Side-chain preferences of a minibinder against a bacterial sensory transduction regulator

The target, a bacterial sensory transduction regulator, has the sequence: MPSWYELREHARTQYELDRTEDDWFSLLWTYESGRTQQIVVTRYESFDQEWVEFRSFVCKEADMNPRVALRRNADLGLGALALDEDGDYALIHRAPLATMDQDEFALPLRALATIADQMEIQQTARDEF

The starting design, a minibinder of 63 residues, has the sequence: QRESQYMETYEELLEMILEILRRMIAAYERKIASGTASDEDLVMYIIKIVQYAKFERLLERAQ

Modelled complex:
């Protein structure tokens, strides 16, 4: 989709959006277990073009050792694990809007949320150690 | 009109991710076979192959 409007309308027709704003929208993945995972899709400008950022929360700073986070980053096929100023670990993926087709949108939309949910589960399972 | 079931399993999500990657890979392979693939297309093709391998391993571990 060559424009933000077209991307957002595509998303609205293909998915049930949670919230929609001028420069971002979100949706919620609901898994069989009853767990949910949010993904936020944001438009921004950089390097003289429009970009799309996909972002999904993983856990609080206290819940993941920074060395573990760095090792997980090295093994990611898509996205990057980052710690923000609010003390939240999140998975982030950014791509140019101008060349984003439906598969280039769908891939990070599903992959980031799936990876983020799995990382959160792995942190909880660590409690036995 | 869309029908949405947000009650998907981890395995189902991984299978959907792999399906998307297979479509992208097939598109690059068609460009390569027709002789119309750019150098940038070849780089992206390799990237998708690596991504596919990583998600495929995740699916194997989930089964």
């Amino acid at each position: 989709m060559p424009s933000w409007y077209e991307l957002r309308e595509h998303a609205r027709t293909q998915y049930e959006l949670d919230r929609t704003e001028d420069d971002w929208f979100s949706l919620l993945w609901t898994y069989e277990s009853g767990r949910t995972q949010q993904i936020v899709v944001t438009r921004y400008e950089s390097f003289d073009q429009e970009w799309v950022e996909f972002r999904s929360f993983v856990c609080k700073e206290a819940d993941m050792n920074p060395r573990v986070a760095l090792r997980r980053n090295a093994d990611l096929g898509l996205g990057a694990l980052a710690l923000d100023e609010d003390g939240d670990y999140a998975l982030i993926h950014r791509a140019p809007l101008a060349t984003m087709d439906q598969d280039e949108f769908a891939l990070p939309l599903r992959a980031l949320a799936t990876i983020a949910d799995q990382m959160e589960i792995q942190q909880t399972a660590r409690d036995e150690f | 009109q869309r029908e949405s079931q947000y009650m998907e399993t981890y395995e189902e999500l991984l299978e959907m991710i792999l399906e998307i990657l297979r479509r992208m890979i097939a598109a690059y392979e068609r460009k390569i076979a027709s002789g119309t693939a750019s150098d940038e297309d070849l780089v992206m093709y390799i990237i998708k192959i690596v991504q596919y391998a990583k998600f495929e391993r995740l699916l194997e571990r989930a089964q």

The site centers on a target helix that runs from acidic Asp103 and Glu104, through a largely nonpolar surface around Leu107, Ala111 and Ile115, to Gln118. The binder's first helix lies along it, while its second helix also reaches target Asp75 and Gly77. The binder's N-terminal loop pairs with the target backbone at Thr30 and Glu32, along a strand edge, and extends toward target Arg12 and Tyr15.

All structures and binding effects described here are computed predictions, and none has been measured. Each round applies mutations to the incumbent, the best design so far.

Round 1 changes isoleucine 20 to tryptophan, leucine 21 to tyrosine and phenylalanine 55 to leucine. The variant scores far below the incumbent and cannot be placed reliably on the target. Binder Ile20 and Leu21 both rest against target Leu107, where large rings may not fit, and a leucine at 55 may cover target Ala111 and Ile115 less fully.

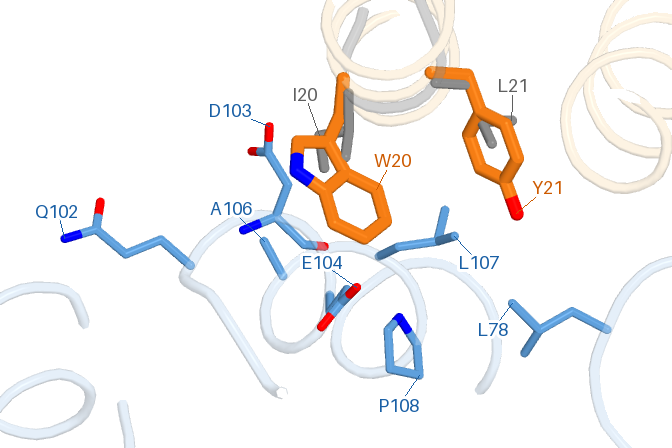
Isoleucine 20 to tryptophan and leucine 21 to tyrosine, overlaid on the incumbent's pose near target Leu107, with old side chains gray, new ones orange and target residues blue. The close-ups each come from a single predicted structure, whose polar contacts are dashed; the discussion ignores those that don't recur across predictions.

Round 2 takes threonine 9 to proline, tyrosine 10 to tryptophan and isoleucine 46 to alanine, and the predicted effect is negative. Binder Trp10 still meets target Thr114 and Gln118, and position 46 makes no lasting contact either way. Pro9, however, only grazes target Glu32, and neighboring binder Glu8 loses its backbone hydrogen bond to that residue, suggesting disturbed strand pairing.

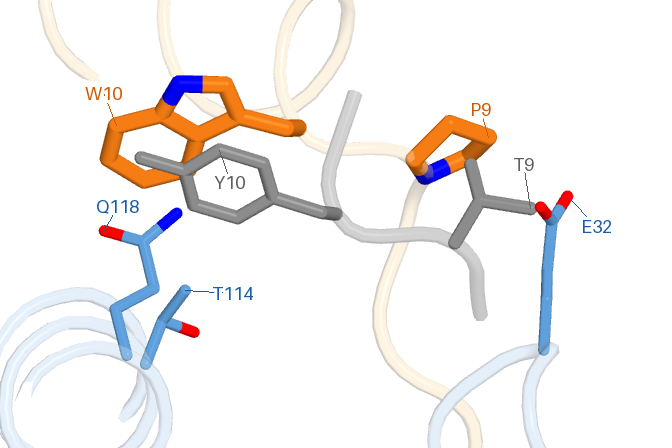
Tyrosine 10 to tryptophan and threonine 9 to proline, with target Glu32, Thr114 and Gln118.

Round 3 combines methionine 7 to isoleucine, glutamate 8 to aspartate and leucine 13 to phenylalanine. The calculation strongly disfavors it. In the incumbent, these residues bond to the target backbone at Thr30 and Glu32 and lean on target Tyr31. All three mutations thus fall along the strand edge, but no dependable structure shows what gives way.

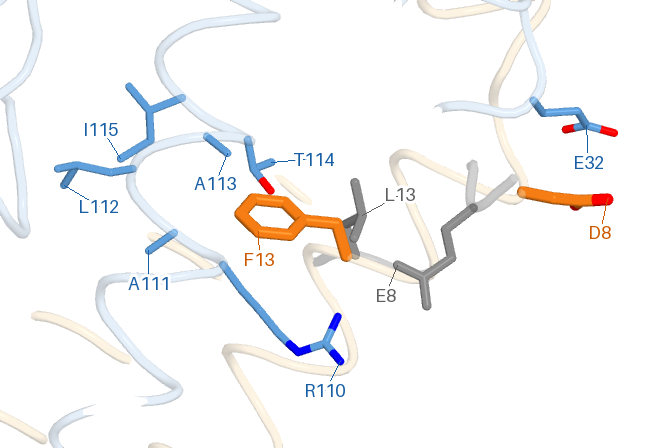
Leucine 13 to phenylalanine and glutamate 8 to aspartate, overlaid near target Glu32, Arg110 and Thr114.

In round 4, methionine 16 to tyrosine and lysine 54 to leucine give much lower predicted affinity, and the binder's position becomes uncertain. Leucine cannot reproduce the lysine side chain's hydrogen bond to the backbone of target Asp75, and a rigid tyrosine may fit against target Arg110 less well than flexible methionine.

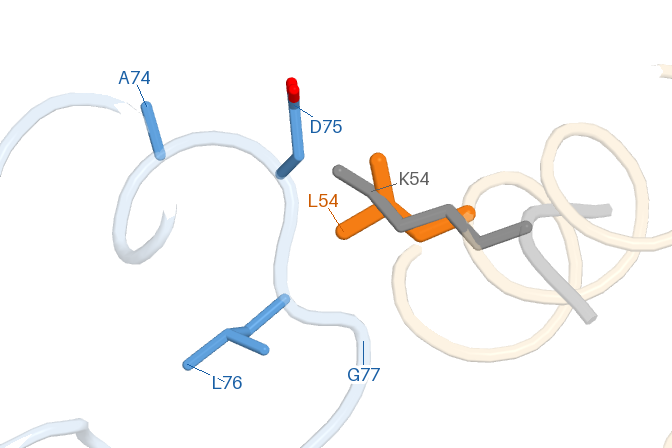
Lysine 54 to leucine beside target Asp75, Leu76 and Gly77.

Round 5 changes tyrosine 10 to glutamine, methionine 24 to leucine and phenylalanine 55 to tyrosine. The modelled interaction gets much weaker, leaving no trustworthy complex. Possible costs include removing the ring that covers target Thr114 and Gln118, and bringing a hydroxyl toward nonpolar target Ala111 and Ile115.

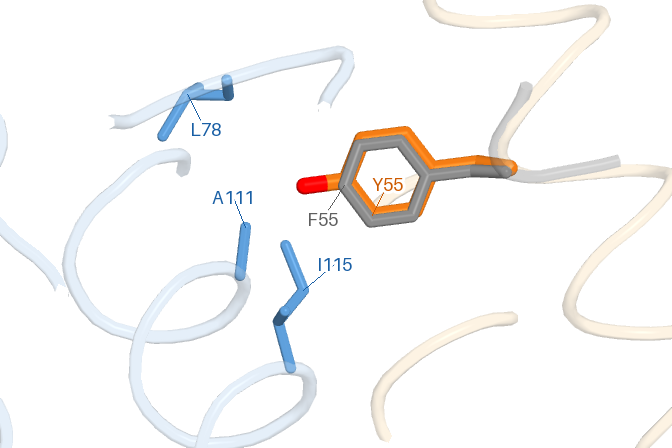
Phenylalanine 55 to tyrosine, overlaid near target Leu78, Ala111 and Ile115.

Round 6 pairs methionine 7 to serine with isoleucine 20 to asparagine, and the predicted effect is strongly negative. The variant's placement is unresolved, but both mutations trade nonpolar surface for small polar groups. Asparagine is probably a poor partner for target Ala106 and Leu107, whose side chains offer it no hydrogen bonds.

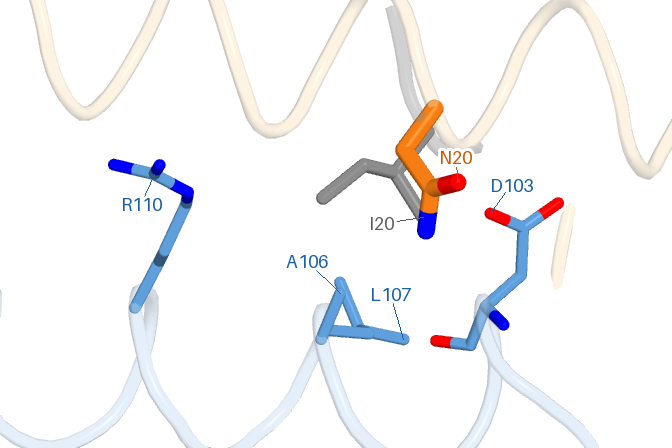
Isoleucine 20 to asparagine, overlaid near target Asp103, Ala106 and Leu107.

Round 7 takes threonine 9 to aspartate, lysine 48 to histidine and glutamine 51 to phenylalanine. It scores far below the incumbent, with no clear binding arrangement. Binder Asp9 would put a negative charge beside target Glu32, and phenylalanine lacks the amide with which binder Gln51 bonds to the backbone of target Gly77.

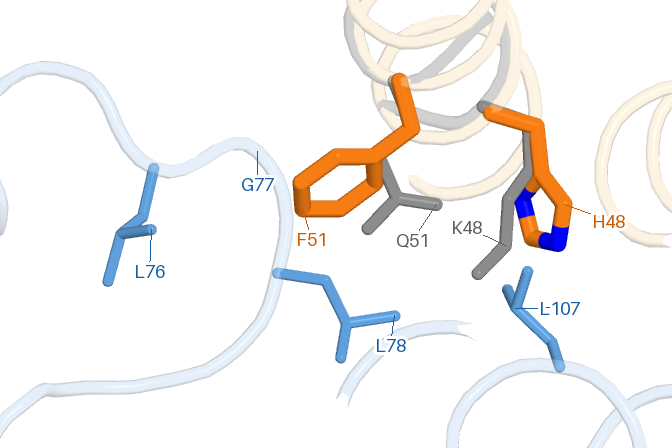
Glutamine 51 to phenylalanine and lysine 48 to histidine, overlaid near target Gly77 and Leu107.

With methionine 7 to isoleucine and isoleucine 17 to tryptophan in round 8, predicted affinity is much lower. Binder Ile17 sits in the middle of the helical interface, against target Arg110, Ala111 and Thr114. Tryptophan could wedge the helices apart, although there is no reliable model to confirm this.

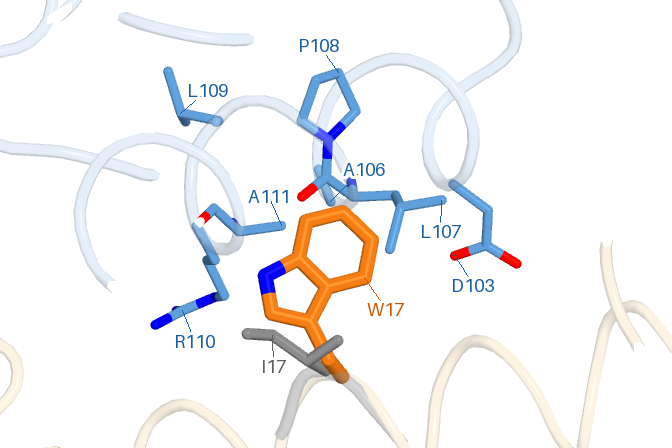
Isoleucine 17 to tryptophan, overlaid near target Leu107, Arg110 and Ala111.

Round 9 introduces arginine 2 to tyrosine, methionine 24 to arginine and lysine 54 to histidine. The combination is heavily disfavored by the calculation and finds no settled position. Binder Arg2 and Lys54 donate hydrogen bonds to the target backbone at Arg12 and Asp75, respectively, which stiffer ring side chains may struggle to reach.

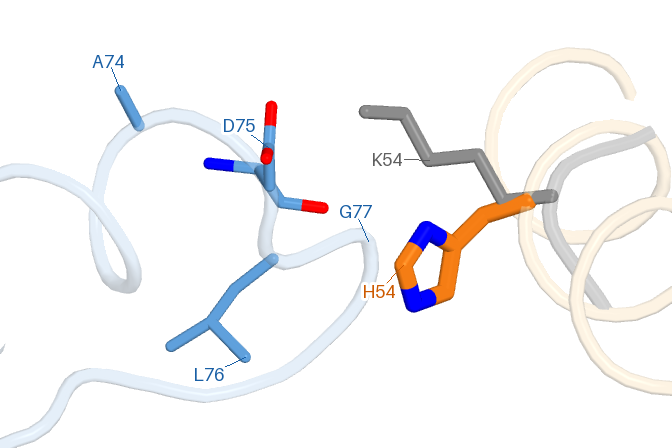
Lysine 54 to histidine beside target Asp75, Leu76 and Gly77.

Round 10 changes arginine 2 to tyrosine, isoleucine 17 to glutamine and isoleucine 20 to tyrosine. The modelled interaction becomes far weaker, and its geometry is uncertain. Both isoleucines lie against the target helix, so the result is consistent with a preference for compact nonpolar side chains there.

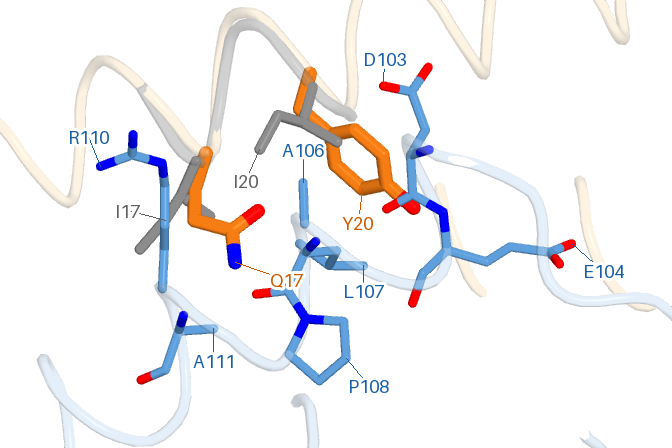
Isoleucine 20 to tyrosine and isoleucine 17 to glutamine, overlaid near target Asp103, Leu107 and Arg110.

Round 11, arginine 2 to lysine with leucine 14 to proline, scores below the incumbent. Binder Lys2 keeps the hydrogen bond to the backbone of target Arg12 and adds one to target Tyr15. The binder shifts, however, and its Glu8 and Thr9 lose their hold on target Glu32. Proline, which lacks a backbone NH, may distort the first helix.

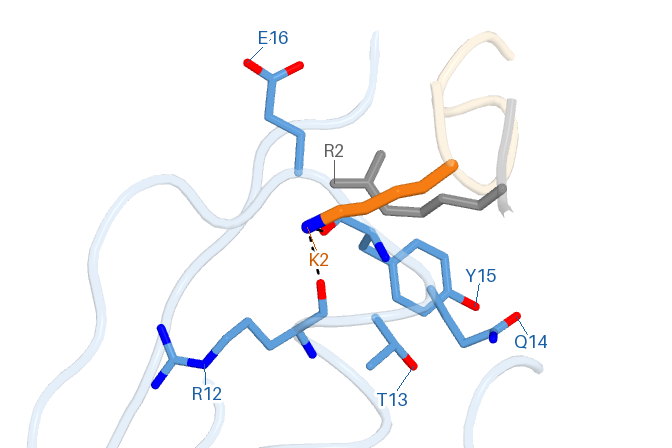
Arginine 2 to lysine beside target Arg12 through Glu16.

For methionine 7 to isoleucine and methionine 24 to arginine in round 12, the predicted effect is negative. Binder Arg24 forms salt bridges with target Asp101 and Glu104, and binder Ile7 gains contacts with target Trp29 and Tyr31. Ile7 also takes over the backbone bond to target Glu32 from binder Glu8, while binder Leu13 leaves target Tyr31. This rearrangement may cost more than the new contacts return.

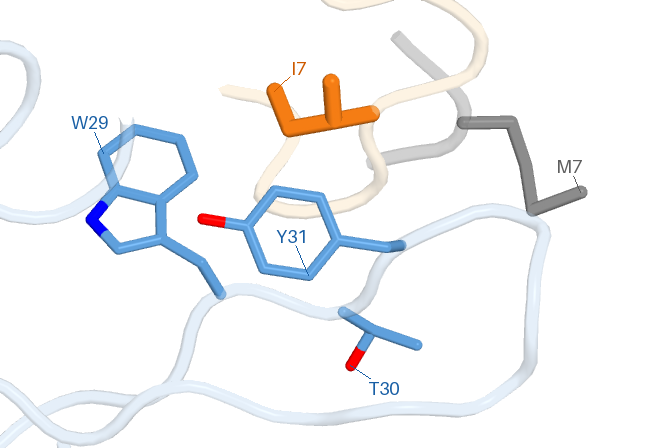
Methionine 7 to isoleucine near target Trp29, Thr30 and Tyr31, with the earlier binder superimposed on the new pose.

Round 13 changes arginine 2 to aspartate and glutamate 8 to asparagine. The variant scores above the incumbent, and both mutations carry forward. The contacts do not explain the gain: binder Asp2 gives up the arginine's interactions, and binder Lys54 loses its bond to target Asp75. Asn8 preserves the backbone pairing with target Glu32, so relief of repulsion between the two glutamates is one possibility.

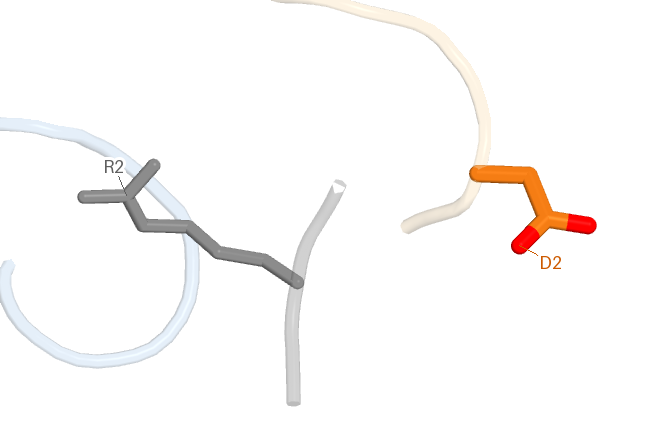
Arginine 2 to aspartate, with the earlier binder superimposed on the new pose and no target residue near enough to draw.

Round 14 takes glutamine 1 to tryptophan, methionine 7 to serine and asparagine 8 to alanine. Predicted affinity is far lower, and no credible complex emerges. Binder Gln1 only brushes the target, whereas positions 7 and 8 pair with target Thr30 and Glu32. Although those bonds use the backbone, the side chains may help hold it in shape.

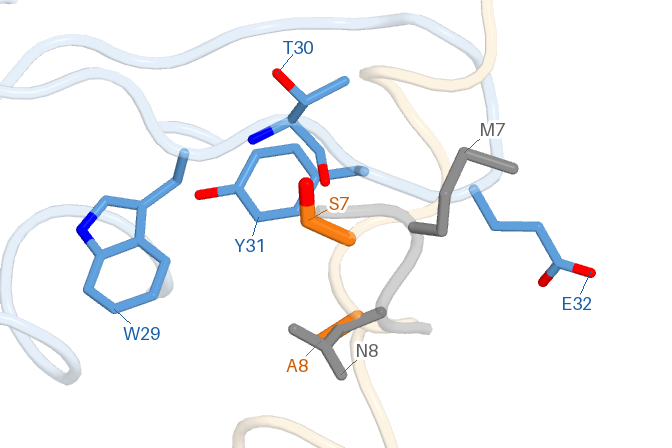
Methionine 7 to serine and asparagine 8 to alanine, overlaid near target Trp29 through Glu32.

Round 15 combines glutamine 1 to aspartate, tyrosine 6 to lysine and methionine 7 to isoleucine, with a large negative predicted effect. Binder Lys6 loses the tyrosine's hydrogen bond to target Glu16 and most of its contact with target Thr30. Ile7 touches target Tyr31 and Glu32 but lacks the backbone bond to Thr30, so the loop appears less firmly anchored.

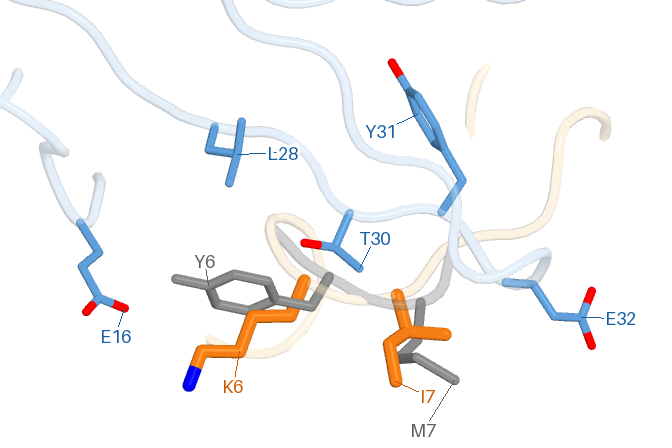
Methionine 7 to isoleucine and tyrosine 6 to lysine, with target Glu16, Thr30, Tyr31 and Glu32.

Round 16 changes aspartate 2 to arginine, methionine 44 to lysine and lysine 48 to arginine. The modelled interaction gets stronger, and this variant becomes the incumbent. The restored Arg2 bonds to the target backbone at Arg12 and Tyr15. Binder Lys44 forms a salt bridge with target Glu104 where methionine had no lasting contact, and Arg48 lies against target Leu107, which lysine only grazed. Binder Lys54 also regains its bond to target Asp75. Any of these could contribute.

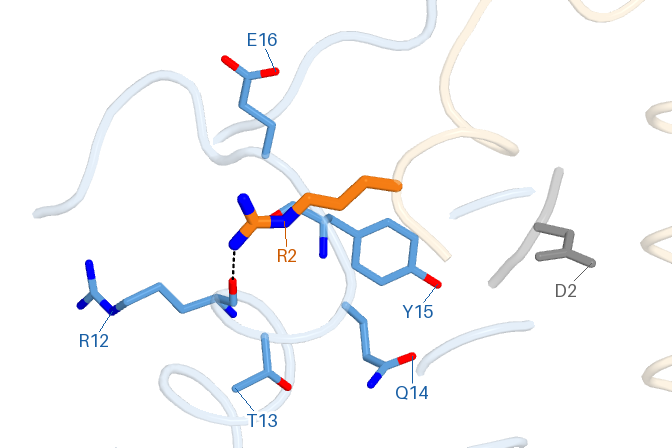
Aspartate 2 to arginine near target Arg12 and Tyr15, with the earlier binder superimposed on the new pose.

Round 17 takes asparagine 8 to leucine, tyrosine 10 to tryptophan and methionine 24 to arginine, and is strongly disfavored by the calculation. The binder shifts: Leu8 leaves target Glu32 for Arg110 and Thr114, and Trp10 moves onto target Ile115. Binder Arg2 and Tyr6 lose their bonds to target Arg12 and Glu16. A salt bridge from Arg24 to target Asp101 apparently cannot compensate.

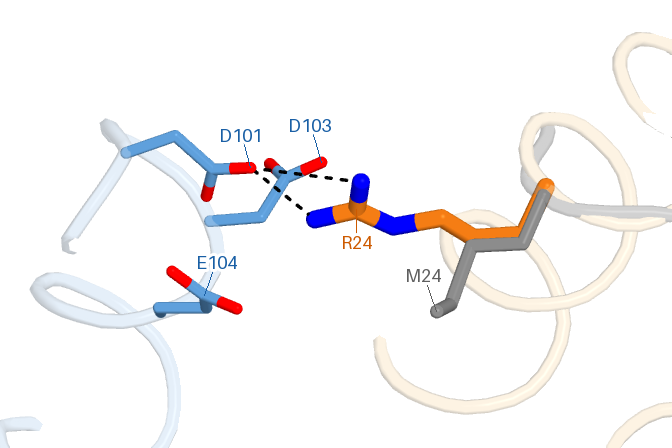
Methionine 24 to arginine near target Asp101, Asp103 and Glu104, with the earlier binder superimposed on the new pose.

Round 18 combines methionine 7 to isoleucine, methionine 24 to arginine and lysine 54 to leucine. It scores far below the incumbent and has no dependable placement. Leucine cannot supply the incumbent's hydrogen bond and salt bridge to target Asp75. That may explain why the loss is larger than in round 12, though the parent designs differ.

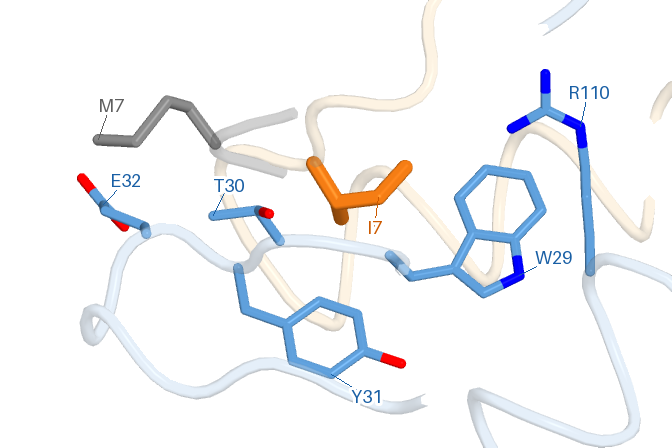
Methionine 7 to isoleucine, overlaid near target Trp29 through Glu32 and Arg110.

The best design overall comes from round 16: QRESQYMNTYEELLEMILEILRRMIAAYERKIASGTASDEDLVKYIIRIVQYAKFERLLERAQ

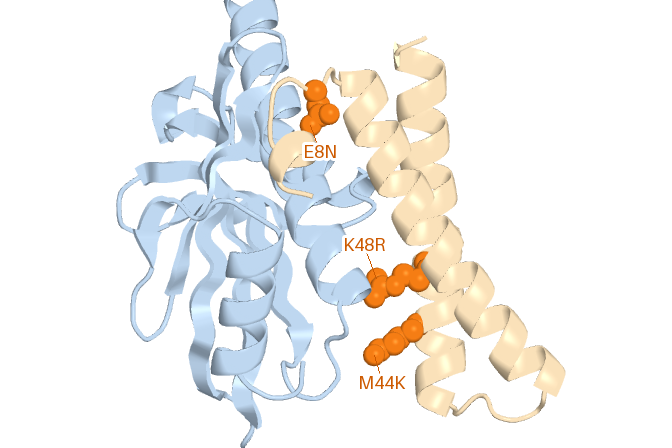
The final complex, with the target pale blue, the binder pale orange and side chains that differ from the start as orange spheres.

This design scores far above the start and has a confidently predicted interface. Its net mutations are glutamate 8 to asparagine, methionine 44 to lysine and lysine 48 to arginine. Because every round changes several residues, preferences at single positions remain inferences.

Against the target helix, the predictions favor aliphatic side chains at binder Ile17, Ile20 and Leu21, flanked by Leu13, Met16, Met24 and the rings of Tyr10 and Phe55. Around this core they favor positive charges facing acids: binder Arg23, Lys44 and Lys54 meet target Asp103, Glu104 and Asp75, respectively. Binder Arg48 covers target Leu107, and Gln51 offers an amide to target Gly77. In the binder's loop, they favor Gln5, Met7 and a neutral, polar Asn8 pairing with the target backbone, supported by Tyr6. Binder Arg2 adds hydrogen bonds, although one improvement occurs without it.

The predictions disfavor combinations that put bulky rings or polar groups at binder positions 17 and 20, introduce proline at 9 or 14, or replace Tyr6, Met7 or Lys54. A new salt bridge is no guarantee of higher predicted affinity: whenever binder Arg24 forms one, the loop's pairing also changes and the design scores lower.